# Fitting an antibody to a type III secretion protein

The target is a type III secretion protein from Halomonadaceae, possibly a single domain of it. The site is a largely helical surface where arginines lie among hydrophobic side chains, and the binder is an antibody Fv with heavy and light chains.

Target sequence: MNDNDDRDAADLLHLMGHLYLKSGQAQRGLALLLIANRMAPDHLGVLHALCRGFLTTGNGQRAINVIARLEASGQHDNTLLLLRSRAEWLNGEHASARQHFQTYLERRKREEGRLGPPSTDANQRGEPAA

Starting design: VH: EVQLQQSGAELVKPGASVKLSCKASGYTFTEYIMHWVKQRPGRGLEWIGRIFPLFGRKKYNLKFKSKATLTVDKPSSTAYMQLSSLTSEDSAVYYCARPLEEDDRSLGYWGQGTTLTVSS VL: QAVVTQESALTTSPGETVTLTCRSSTGAVTMLNGANWVQEKPRHLFTGLIGGTSNRVPGVPARFSGSLIGNKAALTITGAQTEDEAIYFCALYYSSRFVFGGGTKLTVL

Predicted starting complex, target first:
């Protein structure tokens, strides 16, 4: 099926694009991710990677647009708040960026408190001193 | 400047085939999907399908899957749509459209349209 | 099969703000539908205005804006001009397919 073939091609391009981003070749990574997105427009992994690619290359507005698509698809993880904060900062929307970052920090604290320390050494807890 | 230049009006007989063209300029042809849209007077607009020129990959509205065939010629930056077994229901204006850079699900740039008349 | 519904006609005056809406029979219109707005003027002159809900096509005047209002996509013309008299189509994306509304005839008097 063309849809399955498109998904498989998008998965390969996603992997390659992700690796280029991680290696610091952001423009190459972004180019592959844009192709992957055109092959499979609803691919959540590609959308996440595209968002990071736009942030790395300084395009806050395109990152915000991708985040909105992810949220509409039901993605609400705390990482999206961090990405939105970075995108808004790039766009000069500093008050909104600070609010989203503060919300991100509050959620992260709730997650750390809710999980609590497992049966691990208290000296290795990640809680910062100040 | 993005431009989509479509071929001229066609007058054809029922049962024949026709191949419509859309020549792209002002951007890298292989980087963007090309969409095709049908407009009949008083009947609104219908999406026919799209092709991604880089790989030649196509998707069709099921209504048009046995009617339309989308192809591209990369060297000339031209997209084609062949319509087969023509009937009076195929008389329409046909448009090519390219997405915005910001969203591949958009229909941002439009060709001027090609009028097809199927007449006995 | 999704049905996309628009107002059949609206009337406004120069300088006024008018909002056209686009509703989906399948539910609320979201960013996943990537709403498109296209203007048709006489002799089948089509001009893309908005894609992906809110992205203005380059060259389109700033008075045109796209958004989601309630469960619908919306095209807002802030400070309508006489040249804005046209038919406006919306198109919604549904998993690799587009469905067009019937168009809204905007009259500017």
């Amino acid at each position: 099926m063309n849809d399955n073939d498109d998904r498989d091609a998008a998965d390969l391009l996603h992997l390659m694009g992700h690796l280029y981003l991680k290696s610091g070749q952001a423009q190459r990574g972004l180019a592959l991710l844009l192709i992957a997105n055109r092959m499979a427009p609803d691919h959540l992994g590609v959308l996440h990677a595209l968002c990071r690619g736009f942030l790395t290359t300084g395009n806050g507005q395109r990152a915000i647009n991708v985040i909105a698509r992810l949220e509409a698809s039901g993605q609400h993880d705390n990482t999206l708040l961090l990405l939105r904060s970075r995108a808004e900062w790039l766009n000069g929307e500093h008050a909104s960026a600070r609010q989203h970052f503060q919300t991100y920090l509050e959620r992260r604290k709730r997650e750390e408190g809710r999980l609590g320390p497992p049966s691990t050494d208290a000296n290795q807890r990640g809680e910062p001193a100040a | 400047e993005v431009q989509l230049q479509q071929s001229g009006a066609e007058l054809v007989k029922p049962g024949a085939s026709v191949k419509l063209s859309c020549k792209a300029s002002g951007y890298t042809f292989t980087e963007y999907i090309m969409h095709w849209v049908k407009q009949r007077p008083g009947r609104g607009l219908e999406w026919i399908g799209r092709i991604f020129p880089l790989f030649g990959r196509k998707k069709y509205n099921l209504k048009f899957k046995s009617k339309a065939t989308l192809t591209v010629d990369k060297p000339s930056s031209t997209a084609y749509m062949q319509l087969s077994s023509l009937t009076s229901e195929d008389s329409a204006v046909y448009y090519c459209a390219r997405p915005l850079e910001e969203d591949d699900r958009s229909l941002g740039y439009w060709g001027q349209g090609t009028t097809l008349t199927v007449s006995s | 099969q999704a049905v996309v519904t628009q107002e059949s006609a609206l009337t406004t005056s120069p300088g006024e703000t008018v909002t056209l809406t686009c509703r989906s029979s399948t539910g609320a219109v979201t960013m996943l539908n990537g709403a498109n707005w296209v203007q048709e003027k006489p002799r089948h002159l089509f001009t893309g205005l908005i894609g992906g809900t809110s992205n203005r096509v380059p060259g389109v005047p700033a008075r045109f804006s796209g958004s989601l209002i309630g469960n619908k996509a919306a095209l807002t013309i802030t400070g309508a001009q006489t040249e804005d008299e046209a038919i406006y189509f919306c198109a919604l994306y549904y998993s690799s397919r587009f469905v067009f509304g019937g168009g809204t005839k905007l009259t500017v008097l």

Residues are numbered sequentially along each chain, not by an antibody scheme. All structures and binding outcomes here are computed predictions, not measurements. Each trial is compared with the working design, the best so far, which is initially the starting design.

## The hydrophobic patch and the light-chain edge

Heavy Phe52 in CDR-H2 rests against target Ile35, Arg38 and Met39, while heavy Asp103 in CDR-H3 grazes target Arg69. Would swapping phenylalanine 52 to valine and aspartate 103 to glutamate make the complex more or less stable?

Far less stable, the prediction says, and both swaps are dropped. No reliable pose emerges. Valine may be too small to cover the patch, but the longer acid could share the blame.

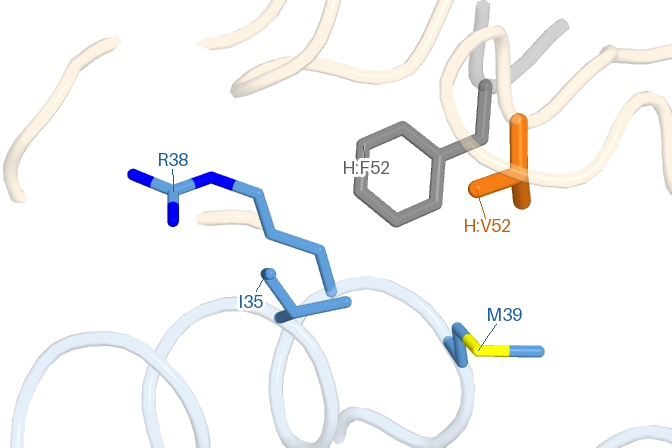
Heavy phenylalanine 52 to valine beside target Ile35, Arg38 and Met39, with the old side chain gray, the new one orange and target residues blue. Here and below, any dashes link polar atoms that lie close in one sampled model; the discussion ignores those that don't recur across predictions.

Light Asn55 in CDR-L2 hydrogen-bonds to target Asn65. Is asparagine 55 to threonine tolerated without loss of affinity?

No, predicted affinity falls, so asparagine stays. The variant has no dependable pose. Threonine is shorter and may miss a bond that helps position this design.

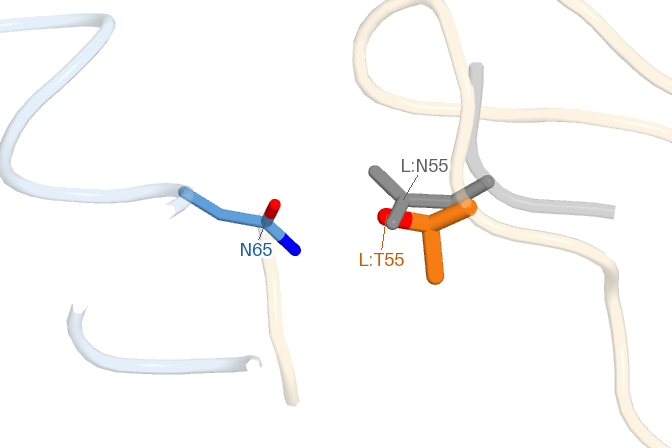
Light asparagine 55 to threonine near target Asn65.

Light Leu32 in CDR-L1 lies against target Ala72 and Ser73. Is leucine 32 to threonine enhancing, neutral or detrimental for affinity?

Strongly detrimental in the prediction, and leucine remains. The binder's placement becomes uncertain. Small target residues leave a shallow surface that leucine probably covers better than a short, polar side chain can.

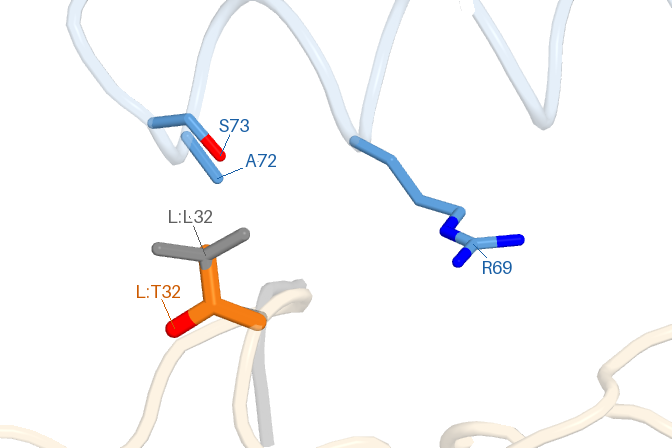
Light leucine 32 to threonine beside target Arg69, Ala72 and Ser73.

## Around the target's arginines

In the heavy chain, Glu31 in CDR-H1 makes a backbone hydrogen bond with target Arg38, Leu54 in CDR-H2 contacts target Ile35, and Asp104 in CDR-H3 lies against Arg38 in a salt bridge. True or false: glutamate 31 to aspartate, leucine 54 to arginine and aspartate 104 to glycine would together boost affinity.

False; predicted affinity stays about level, and the working design stands. Asp31 keeps the bond and touches Ile35, while Arg54 and Gly104 only brush the target. Heavy Glu101 shifts its backbone bond from target Arg62 to Arg38, and heavy Phe55 and Arg57 gain contacts with target Ala9 and Asp5, respectively. These gains may offset the lost salt bridge.

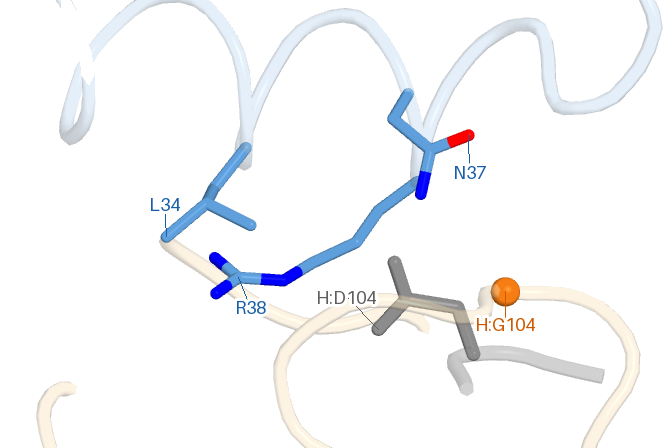
Heavy aspartate 104 to glycine near target Leu34, Asn37 and Arg38.

Heavy Ile33 in CDR-H1 leans on target Arg38, heavy Leu54 on target Ile35, and heavy Glu101 in CDR-H3 holds target Arg62 by a salt bridge and a backbone bond. Assume isoleucine 33 to tryptophan, leucine 54 to tyrosine and glutamate 101 to isoleucine are introduced. Is binding predicted to drop?

Yes, sharply, and the set is discarded. No credible pose is found. The large rings may crowd the interface, or isoleucine may suit Arg62 poorly.

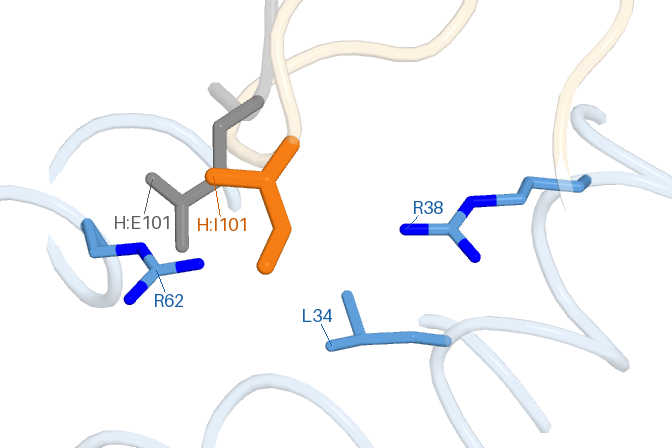
Heavy glutamate 101 to isoleucine near target Leu34, Arg38 and Arg62.

Heavy Arg105 in CDR-H3 presses against the like-charged target Arg69. Light Leu32 covers target Ala72 and Ser73, and light Ser95 in CDR-L3 skims target Asp42. Would arginine 105 to lysine, leucine 32 to histidine and serine 95 to aspartate make the complex more or less stable?

Much less stable, as modelled, so none is kept. The pose is unresolved. Lysine retains the positive charge, histidine replaces a hydrophobic contact, and aspartate brings acid near acid; any could contribute.

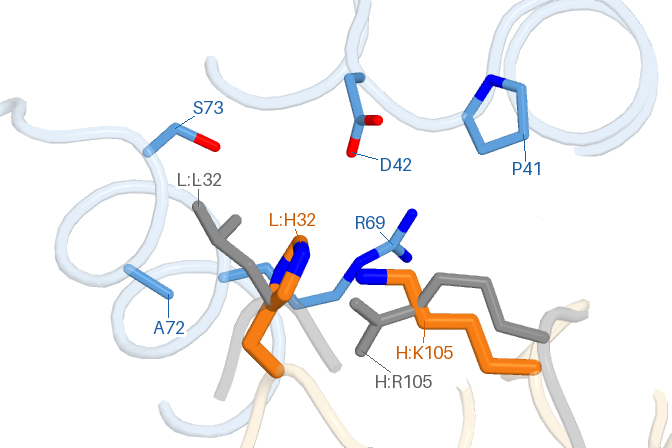
Light leucine 32 to histidine and heavy arginine 105 to lysine, with target Pro41, Asp42, Arg69, Ala72 and Ser73.

Heavy Arg50 in CDR-H2 forms a salt bridge with target Asp6, heavy Arg105 still faces target Arg69, and light Gly34 in CDR-L1 has no lasting contact. Are arginine 50 to tyrosine, arginine 105 to tyrosine and glycine 34 to tyrosine tolerated without loss of affinity?

Yes, predicted affinity even improves greatly, and this becomes the working design. The pose shifts. Tyr34 lies against Arg69 and hydrogen-bonds to it, Tyr105 grazes target Arg38 and Pro41, and Tyr50 makes no steady contact. Heavy Glu102 gains contact with target Leu34, a backbone bond with Arg38 and a salt bridge to target Arg62. Heavy Glu31 and Glu101 lose their backbone bonds, and heavy Phe52 leaves target Ile35. Relieving repulsion at Arg69 while offering it a ring plausibly helps, though no swap is tested alone.

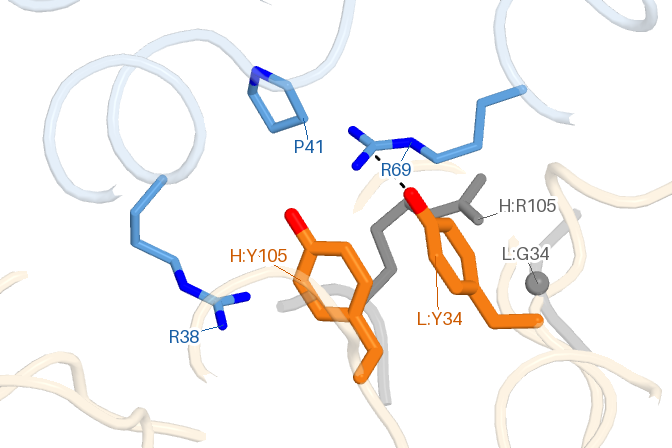
Heavy arginine 105 to tyrosine and light glycine 34 to tyrosine, with target Arg38, Pro41 and Arg69.

## The heavy-chain loops and their neighbors

Heavy Phe52 now covers target Arg38 and Met39. In CDR-H3, heavy Glu102 engages target Leu34, Arg38 and Arg62, and heavy Asp104 makes a backbone bond with Arg38. Taken together, are phenylalanine 52 to glutamine, glutamate 102 to valine and aspartate 104 to tyrosine enhancing, neutral or detrimental?

Severely detrimental to predicted affinity, and all are rejected. No trustworthy pose remains. Removing acids from an arginine-rich surface may be costly, as may losing the ring at 52.

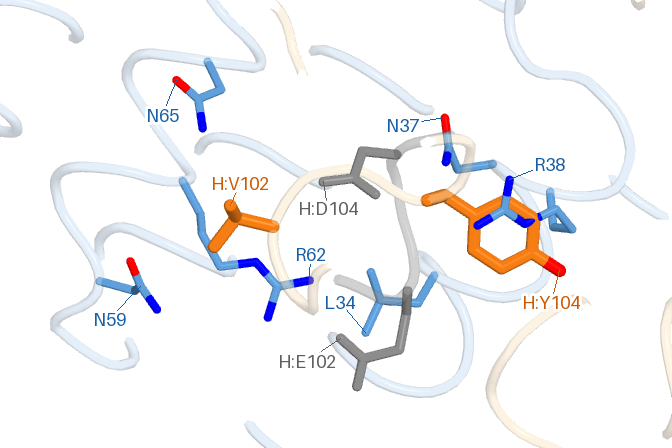
Heavy glutamate 102 to valine and aspartate 104 to tyrosine, laid onto the earlier pose, with target Leu34, Asn37, Arg38, Asn59, Arg62 and Asn65.

Heavy Phe52 sits on target Arg38 and Met39, heavy Tyr105 brushes target Arg38 and Pro41, and light Tyr34 holds target Arg69. True or false: phenylalanine 52 to leucine, tyrosine 105 to alanine and tyrosine 34 to threonine would boost affinity.

False; predicted affinity plunges, and the rings stay. The variant cannot be placed reliably. Flat aromatic faces suit arginine, which may explain the loss without showing which ring matters most.

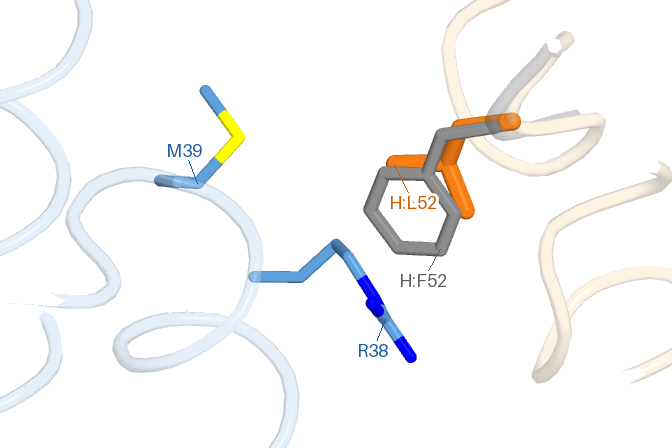
Heavy phenylalanine 52 to leucine, laid onto the earlier pose, with target Arg38 and Met39.

Heavy Phe55 in CDR-H2 contacts target Ile35 and Met39, and heavy Glu101 lies along target Arg62 in a salt bridge. Assume phenylalanine 55 to leucine and glutamate 101 to asparagine are introduced. Is binding predicted to drop?

No, it is predicted to rise, and both swaps join the working design. Leu55 keeps Met39, and Asn101 still touches Arg62 without the salt bridge. Heavy Glu102 may already satisfy that charge, but the contacts do not explain the gain.

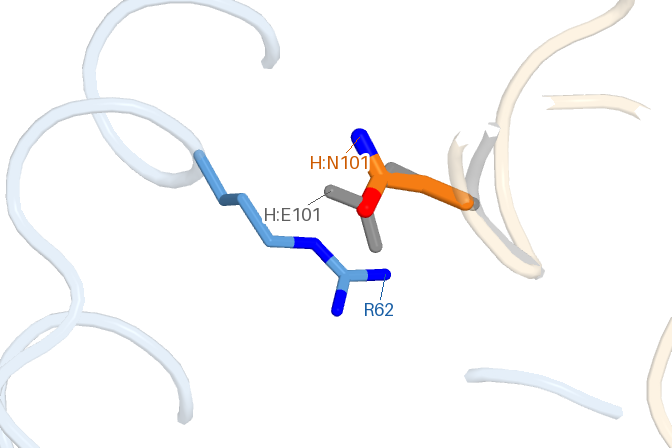
Heavy glutamate 101 to asparagine beside target Arg62.

## The light-chain loops and the CDR-H3 tip

Heavy Ile33 rests on target Arg38, light Tyr34 lies against and bonds to target Arg69, and light Asn55 bonds to target Asn65. Would isoleucine 33 to threonine, tyrosine 34 to glutamate and asparagine 55 to serine make the complex more or less stable?

Far less stable by prediction, so the working design is unchanged. Thr33 and Ser55 preserve their contacts, but Glu34 hardly reaches Arg69. Losing the ring is a plausible cause, though it is not isolated. An opposite charge evidently does not guarantee a salt bridge.

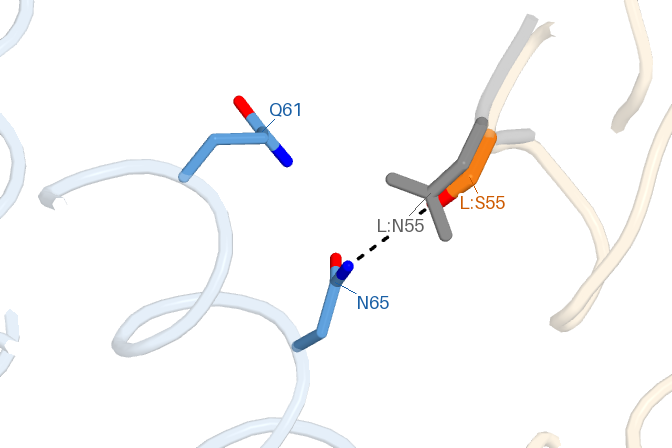
Light asparagine 55 to serine near target Gln61 and Asn65.

Light Asn55 still hydrogen-bonds to target Asn65. In the present working design, is asparagine 55 to threonine tolerated without loss of affinity?

Yes, predicted affinity is about unchanged, though the swap is not adopted. Thr55 has no steady contact, and light Tyr34 lets go of target Arg69. Meanwhile, light Met31 gains target Ile64 and Asn65, and light Leu32 gains target Ala68. This packing may compensate, suggesting that the cost of a swap depends on the surrounding design.

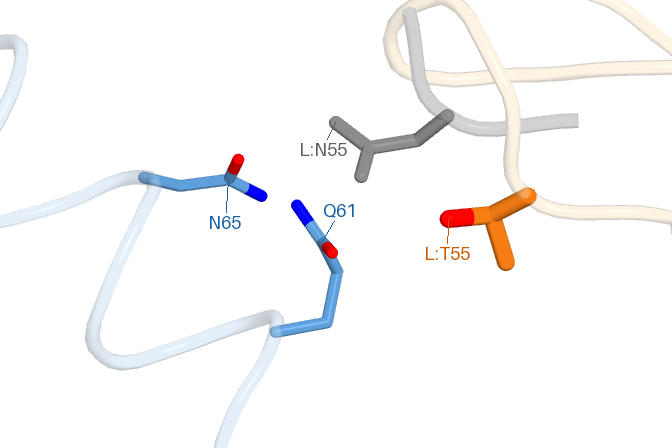
Light asparagine 55 to threonine near target Gln61 and Asn65.

Light Phe98 in CDR-L3 makes no lasting contact with the target. Is phenylalanine 98 to leucine enhancing, neutral or detrimental?

Enhancing, according to the prediction, and it enters the working design. Leu98 also stays clear of the target. However, heavy Asp103 leaves target Phe54 and gains a salt bridge to target Arg69, while light Met31 settles against target Asn65 and Arg69. The effect is probably indirect, through repositioning of neighboring loops.

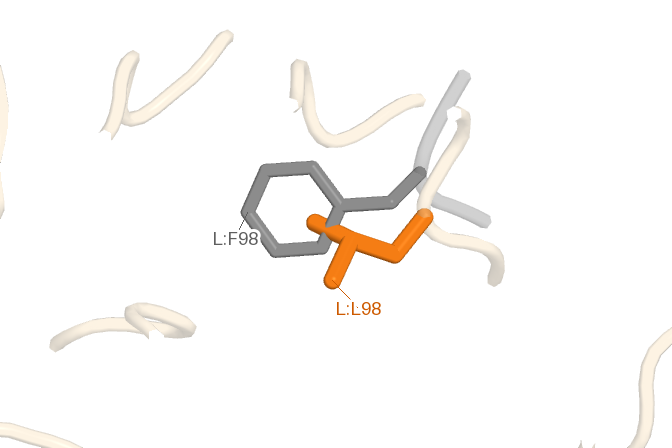
Light phenylalanine 98 to leucine, with no target residue close enough to draw.

Heavy Asp103 now touches target Leu34, forms salt bridges with target Arg62 and Arg69, and makes a backbone bond with Arg69. True or false: aspartate 103 to glycine would boost affinity.

False; predicted affinity falls steeply, and aspartate stays. No convincing pose survives. Glycine removes the charge linking the arginines and may also loosen the loop.

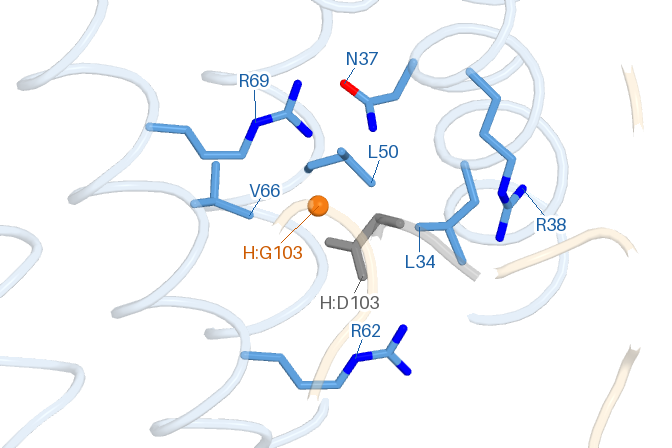
Heavy aspartate 103 to glycine among target Leu34, Asn37, Arg38, Leu50, Arg62, Val66 and Arg69.

## The whole interface

The best design overall carries heavy Tyr50, Leu55, Asn101 and Tyr105 with light Tyr34 and Leu98. It is predicted to bind far better than the start, with a reliably modelled interface.

Final design: VH: EVQLQQSGAELVKPGASVKLSCKASGYTFTEYIMHWVKQRPGRGLEWIGYIFPLLGRKKYNLKFKSKATLTVDKPSSTAYMQLSSLTSEDSAVYYCARPLNEDDYSLGYWGQGTTLTVSS VL: QAVVTQESALTTSPGETVTLTCRSSTGAVTMLNYANWVQEKPRHLFTGLIGGTSNRVPGVPARFSGSLIGNKAALTITGAQTEDEAIYFCALYYSSRLVFGGGTKLTVL

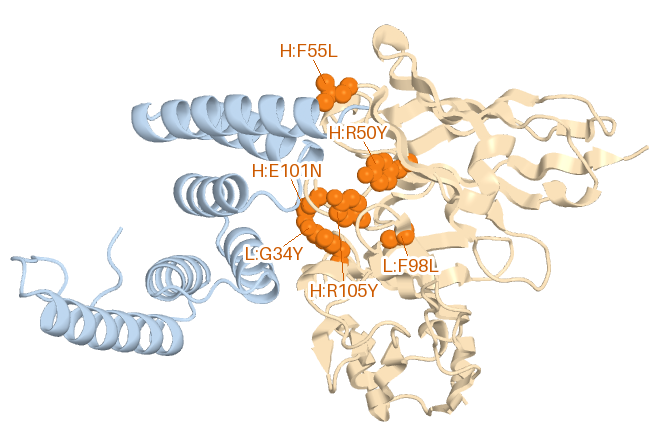
The final complex, with the target pale blue, the binder pale orange and side chains that differ from the start as orange spheres.

The predictions favor acids at heavy 102 and 103 facing target Arg62 and Arg69, with the clearest evidence for Asp103. They also favor leucine at light 32 against target Ala72. Less certainly, they favor rings at heavy 52 and light 34, against target Arg38 and Arg69.

Around this core, heavy Ile33 and Asp104 meet target Arg38, heavy Leu54 and Leu55 cover target Ile35 and Met39, and heavy Arg57 pairs with target Asp6. Light Met31 and Asn55 supply packing and a hydrogen bond at target Asn65.

The predictions argue against stripping the acid from heavy 103, making light 32 small and polar, removing several rings together and, tentatively, placing positive charge beside target Arg69. They do not require every salt bridge: the favored design gives up those from heavy 50 and 101.